# Reshaping an antibody against the thioesterase PaaI

The target is hydroxyphenylacetyl-CoA thioesterase PaaI, from the Terrabacteria group: MRSDPYSEMLGMELLDIEPGYSRVSMVIRDDMFNFNDLPHGGAIFSLADVAFAAASNSHGIVSVALNMEISYLRSVPSGTRLLAEATEEHLGRRTALYHITVKSEEGDLIASCHGVVYRKKAKLLES

The starting binder is an antibody Fv: VH: EVQLQESGPSLVKPSQTLSLTCSVTGDLVASSGRSWIRKFPGNKLEYMGYISLTGTTYYHPSLKSRISITRDTSKNQYYLQLNSVTTEDTATYYCASPSFNVWGAGTTVTVSS VL: DIVLTQSPATLSVTPGDSVSLSCRASQSIYIELHWYQQKSHESPRLLIKYASTRLSGIPSRFSGSGSGTDFTLSINSVETEDFGMYFCQQTIKDPYTFGGGTKLEIK

The site lies mostly on beta strands. The heavy chain meets the stretch from Glu13 to Arg23, where acidic side chains surround Leu14 and Leu15. The light chain covers Glu85, His99, Lys103 and the loop running to Leu109.

Binder residues carry H: for the heavy chain or L: for the light, and target residues have no prefix. Numbering is sequential along each chain. All structures and outcomes here are model predictions, not experimental results.

## H:p.Pro98Ala/L:p.Tyr30Asp

In the starting design, our first running best, H:Pro98 rests against Asp16, while L:Tyr30 hydrogen-bonds to Asp108 and lies against it and Leu109. The mutant's predicted interaction loses a great deal of strength.

No reliable pose emerges. Trading an aromatic ring for a carboxylate beside Asp108 may cause repulsion, and losing proline may loosen CDR-H3.

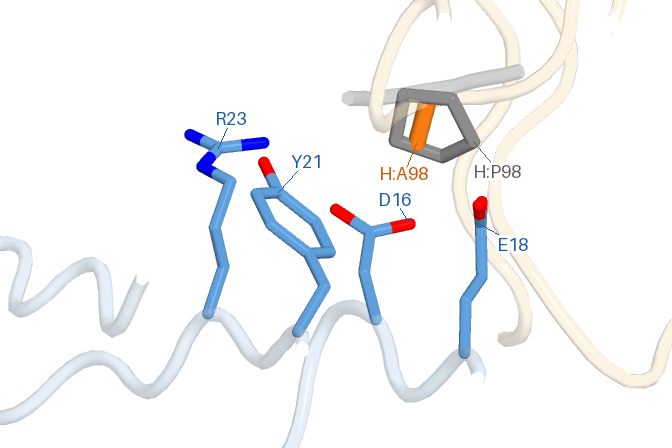
H:p.Pro98Ala near Asp16, Glu18, Tyr21 and Arg23, with the old side chain gray, the new one orange and target residues blue. Here and below, any dashes link polar atoms that lie close in one sampled model; the description keeps to bonds found in a majority of the models.

## H:p.Gly33Asp/H:p.Ser52Lys/H:p.Ser99Ala/L:p.Thr91Arg

The backbones of H:Gly33 and L:Thr91 hydrogen-bond to Asp16 and Lys103, respectively. H:Ser52 touches Leu15, and H:Ser99 bonds to Glu18 and leans on Tyr21. The computed consequence of these swaps is much worse binding.

The binder cannot be placed with confidence. Like charges are plausible culprits, since aspartate arrives near Asp16 and arginine near Lys103.

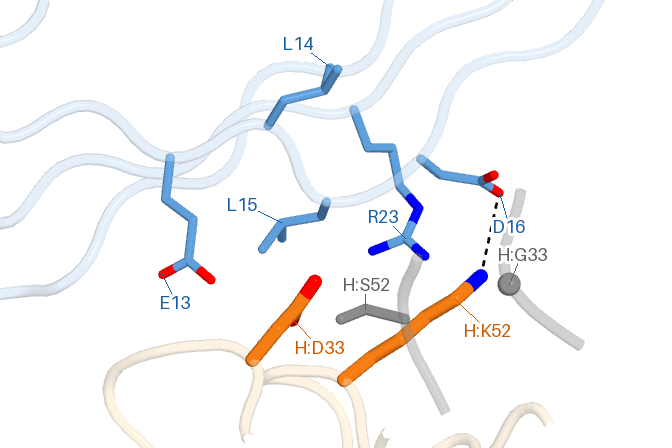
H:p.Ser52Lys and H:p.Gly33Asp beside Glu13, Leu15, Asp16 and Arg23.

## H:p.Gly33Ser/H:p.Ser52Lys/H:p.Ser99Gly/L:p.Tyr50Trp

The same heavy positions, facing Asp16, Leu15 and Glu18, now change alongside L:Tyr50, which bonds to Glu85 and sits against His99 and Thr101. This mutant's engagement with the target likely fades sharply.

Its pose is uncertain. Glycine removes the hydroxyl that holds Glu18, and the other, larger side chains may crowd the interface.

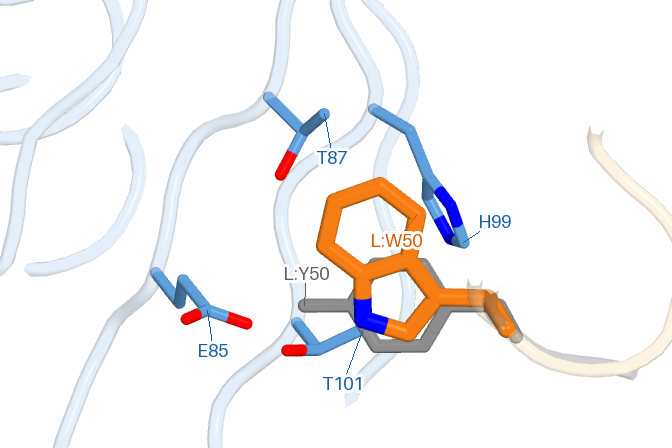
L:p.Tyr50Trp overlaid on the earlier pose, with Glu85, Thr87, His99 and Thr101.

## H:p.Ser52Leu/H:p.Leu53Asp/L:p.Thr91Ser/L:p.Tyr96Gln

H:Ser52 touches Leu15, and H:Leu53 covers Leu14 through Asp16 while pairing backbones with Leu15. L:Thr91 and L:Tyr96 bond to Lys103 and Arg23, respectively. The resulting binder is predicted to be far looser than the running best.

There is no dependable pose to inspect, but aspartate seems a poor partner for leucines flanked by acids.

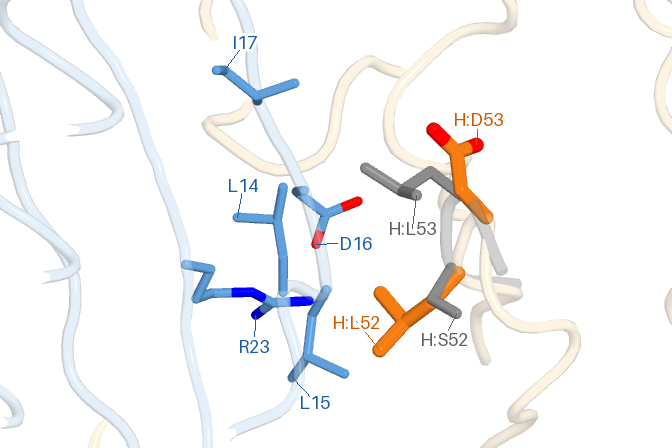
H:p.Leu53Asp and H:p.Ser52Leu overlaid on the earlier pose, near Leu14 through Ile17 and Arg23.

## L:p.Tyr50Phe/L:p.Thr91Val

Each swap removes a hydroxyl, one from L:Tyr50, the partner of Glu85, and one from L:Thr91, whose backbone holds Lys103. The effect on binding: a probable improvement. This mutant becomes the running best.

L:Phe50 gives up the Glu85 bond and settles against Thr87, while L:Val91 keeps the backbone bond. These spots may prefer less polar side chains of similar shape, though neither swap is tested alone.

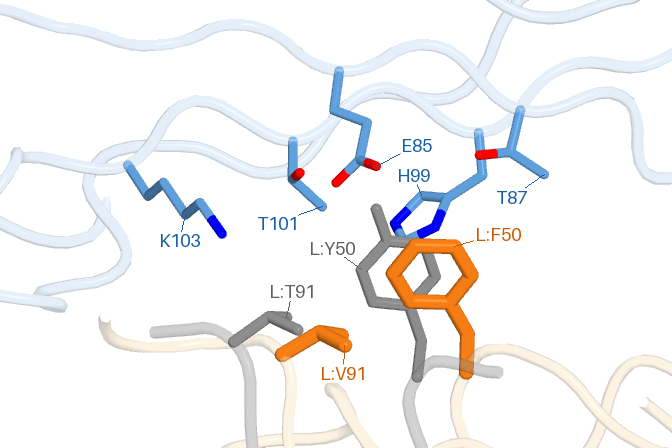
L:p.Tyr50Phe and L:p.Thr91Val with Glu85, Thr87, His99 and Lys103.

## H:p.Tyr50Trp/H:p.Leu53Ile/H:p.Pro98His/H:p.Asn101Ser

H:Tyr50 touches Asp16 and bonds to Arg23, H:Leu53 covers Leu14 through Asp16, and H:Pro98 meets Asp16. H:Asn101 has no steady partner. The modelled interaction gains strength over the running best, and all four swaps carry forward.

H:Trp50 lies against Leu15 and Arg23, and H:Ile53 adds Ile17 to leucine's contacts. H:His98 keeps Asp16 and makes a backbone bond to Glu18, which H:Ser101 only grazes. Elsewhere, L:Ile31 reaches His99 and L:Glu32 bonds to Thr101. Fuller coverage of the strand's nonpolar surface may explain the shared gain.

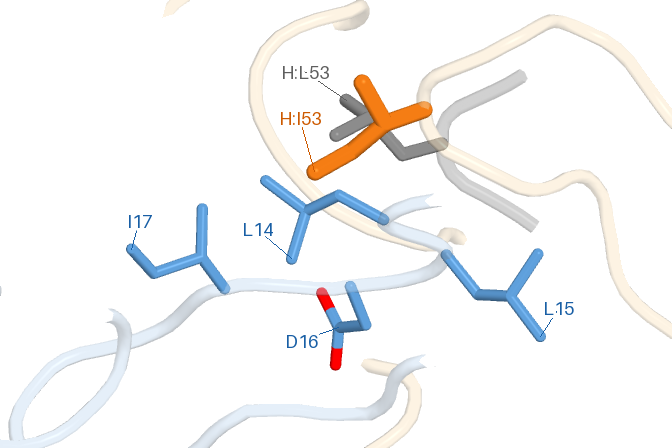
H:p.Leu53Ile against Leu14, Leu15, Asp16 and Ile17.

## H:p.Gly33Asp/H:p.Ile53Val

H:Gly33 holds Asp16 through its backbone, and H:Ile53 spans Leu14 through Ile17. With this pair of swaps, predicted binding worsens greatly.

No convincing pose is found. Valine only trims a carbon, so an acid forced next to Asp16 is the likelier cause, although the effects cannot be separated.

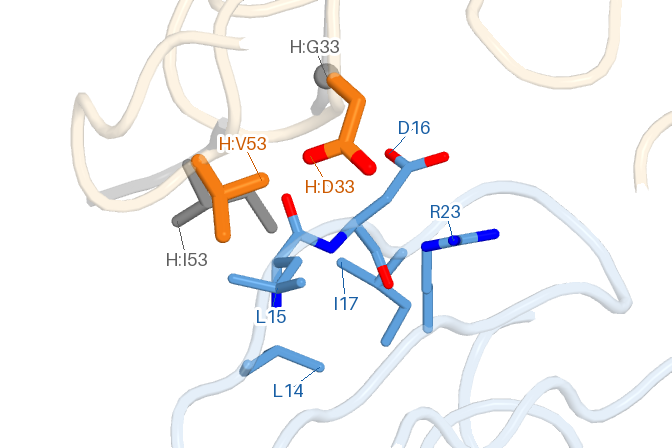
H:p.Ile53Val and H:p.Gly33Asp overlaid on the earlier pose, with Leu14 through Ile17 and Arg23.

## H:p.Ser32Tyr/H:p.Tyr58Phe/H:p.Ser99Asn/L:p.Tyr96Ile

H:Ser32 bonds to the backbone of Ile17, H:Ser99 to Glu18 and L:Tyr96 to Arg23, while H:Tyr58 just brushes Leu15. The mutant's engagement likely falls off steeply.

Its placement is unresolved. Larger residues may not fit where the serines make their close hydrogen bonds, and an isoleucine side chain cannot bond to Arg23.

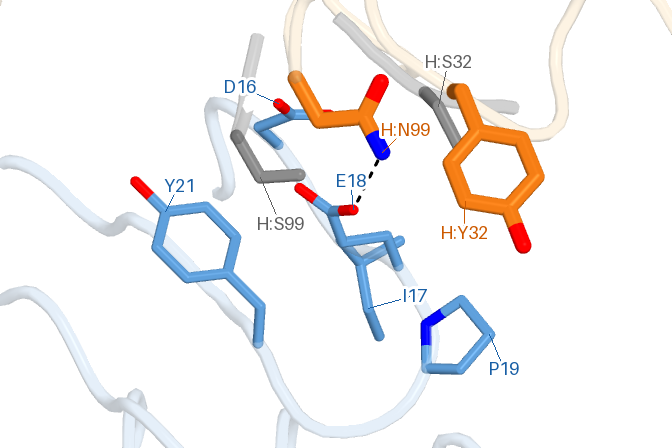
H:p.Ser32Tyr and H:p.Ser99Asn around Asp16, Ile17, Glu18 and Tyr21.

## H:p.Ile53Phe/H:p.His98Lys

H:Ile53 lies along the Leu15 strand, and H:His98 contacts Asp16 and Glu18. Swapping both gives a binder expected to be much looser than the running best.

No trustworthy pose results. The rigid phenyl ring may be too bulky for the backbone pairing, and a positive charge near the acids is not enough to rescue this mutant.

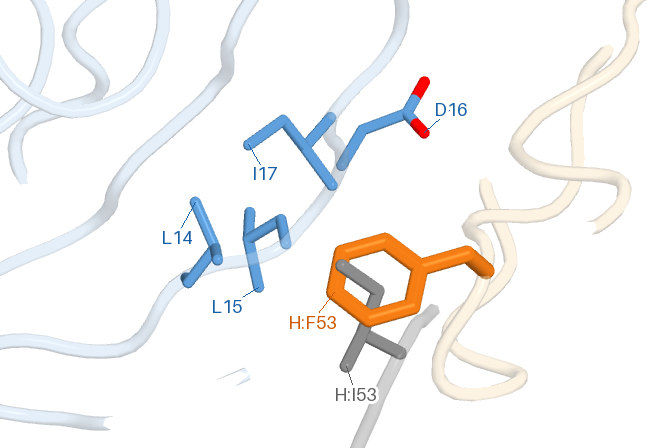
H:p.Ile53Phe beside Leu14, Leu15, Asp16 and Ile17.

## H:p.Thr54Asp/H:p.His98Pro

H:Thr54 touches and hydrogen-bonds to Glu13. H:His98, next to Asp16 and Glu18, returns to proline. The verdict on the target: probable improvement, and a new running best.

H:Pro98 rests on Asp16 and makes a backbone bond to Arg23. Bonds appear from H:Ser101 to Glu18 and from L:Lys49 to the Glu88 backbone. L:Glu32 trades Thr101 for His99 and escapes the like charge of Glu85, while L:Ile31 slips back from His99.

H:Asp54 itself sits close to the negative Glu13, which does not explain a gain. Proline may shape CDR-H3 well enough to outweigh that cost.

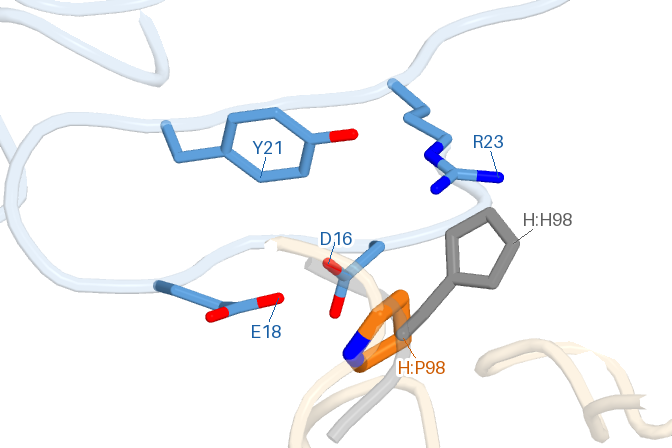
H:p.His98Pro among Asp16, Glu18, Tyr21 and Arg23.

## H:p.Arg34Trp/H:p.Trp50Tyr/H:p.Pro98Ser/L:p.Phe50Tyr

H:Arg34 has no steady target contact. H:Trp50 covers Leu15 and Arg23, H:Pro98 meets Asp16 and Arg23, and L:Phe50 now lies on Thr87, Glu89 and His99. The computed interaction loses considerable strength against the running best.

The pose is too uncertain to read. The mutant undoes parts of earlier gains, and tryptophan at H:34 might also disturb the antibody's own packing.

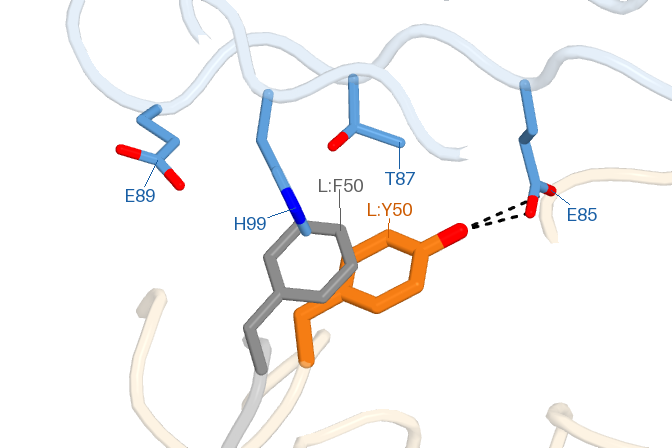
L:p.Phe50Tyr with Glu85, Thr87, Glu89 and His99.

## H:p.Trp50Met/H:p.Ile53Leu/H:p.Asp54Met/L:p.Tyr96Val

H:Trp50 and H:Ile53 both touch Leu15, and H:Asp54 neighbors Glu13. L:Tyr96 now lies against Arg23 and Glu85 and bonds to Glu85 and Lys103. The predicted consequence is worse binding.

H:Met50 only skims Leu15 and Arg23, and L:Val96 loses steady contact. H:Leu53 keeps the backbone pairing but leans on Met1 and Leu14. H:Met54 rests on Glu13 and Leu14, and H:Ser52, H:Thr56 and H:Tyr58 gain bonds to Glu13. Those gains apparently cannot repay the loss of the aromatic rings.

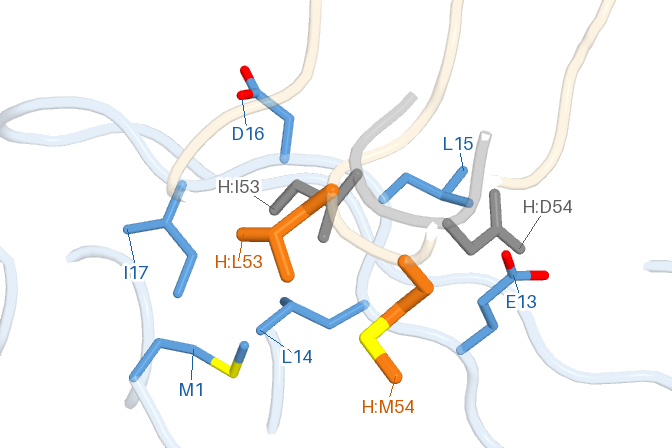
H:p.Ile53Leu and H:p.Asp54Met near Met1 and Glu13 through Ile17.

## H:p.Ile53Met/H:p.Ser99His/H:p.Ser101Asn/L:p.Tyr96Thr

H:Ile53 covers the Leu15 strand, both serines bond to Glu18, and L:Tyr96 bridges Arg23, Glu85 and Lys103. Engagement with the target likely weakens severely.

The pose shifts. H:Met53 preserves isoleucine's contacts, but H:His99 keeps only Tyr21, and H:Asn101 and L:Thr96 find no steady partners. H:Ser97 also lets go of Glu18. The damage probably comes from releasing that glutamate and removing the tyrosine bridge.

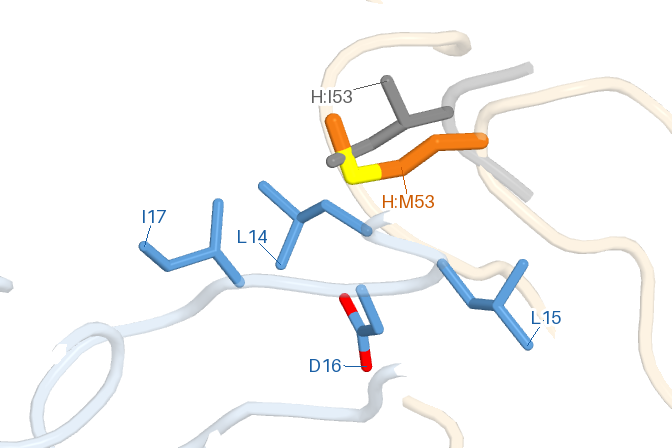
H:p.Ile53Met along Leu14, Leu15, Asp16 and Ile17.

## H:p.Leu28Phe/L:p.Ile31Thr

H:Leu28 makes no consistent contact, and L:Ile31 only grazes His99. The resulting binder is modelled as far looser than the running best.

H:Phe28 reaches Pro19, and L:Thr31 still brushes His99. Farther away, H:Pro98 gains Tyr21 but loses its Arg23 bond, and L:Tyr96 no longer rests against Arg23 and Glu85. The local contacts do not explain so large a drop, so the effect may be indirect.

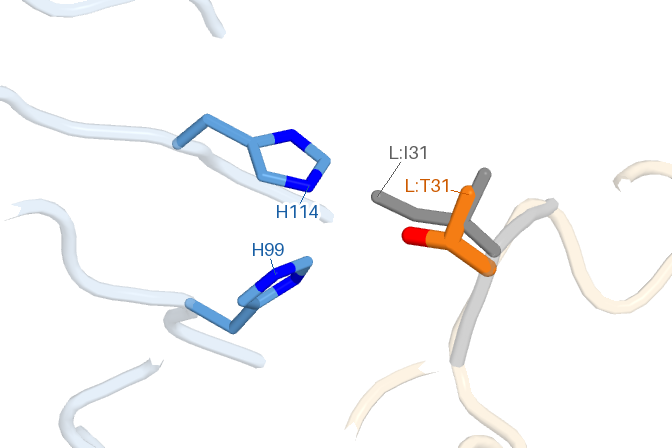
L:p.Ile31Thr near His99 and His114, with the old binder overlaid on the new pose.

## The overall best design

The best design is the one reached with H:p.Thr54Asp/H:p.His98Pro: VH: EVQLQESGPSLVKPSQTLSLTCSVTGDLVASSGRSWIRKFPGNKLEYMGWISIDGTTYYHPSLKSRISITRDTSKNQYYLQLNSVTTEDTATYYCASPSFSVWGAGTTVTVSS VL: DIVLTQSPATLSVTPGDSVSLSCRASQSIYIELHWYQQKSHESPRLLIKFASTRLSGIPSRFSGSGSGTDFTLSINSVETEDFGMYFCQQVIKDPYTFGGGTKLEIK

Relative to the start, it carries H:p.Tyr50Trp/H:p.Leu53Ile/H:p.Thr54Asp/H:p.Asn101Ser/L:p.Tyr50Phe/L:p.Thr91Val. It is predicted to bind far better, with a confidently modelled interface.

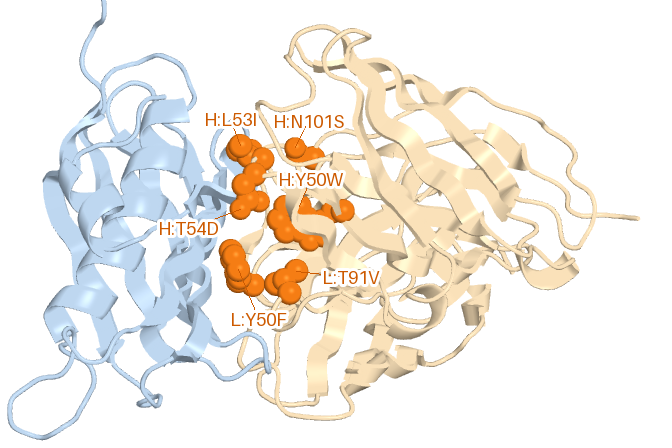
The whole final complex, with the target pale blue, the binder pale orange and side chains that differ from the start as orange spheres.

## What this target wants from a binder

Along the Leu15 strand, the predictions favor nonpolar cover: a broad ring at H:50 and isoleucine at H:53, with its backbone paired to Leu15. Beside Asp16 they favor glycine at H:33 and proline at H:98. Around Glu18 they favor small hydrogen-bond donors, namely H:Ser97, H:Ser99 and H:Ser101.

On the light chain, they favor tyrosine at L:96 to link Arg23, Glu85 and Lys103, phenylalanine at L:50 over Thr87, and valine at L:91 with its backbone bond to Lys103. L:Tyr30 and L:Ile92 cover Leu109.

Every mutant that replaces H:Gly33, H:Ser99 or L:Tyr96 fares worse, so the predictions argue for leaving these alone. They also discourage acids at H:33, H:53 and L:30, although one is tolerated at H:54, and they suggest caution even at the rim of the interface. Because the swaps always come in groups, each preference is an inference from combinations.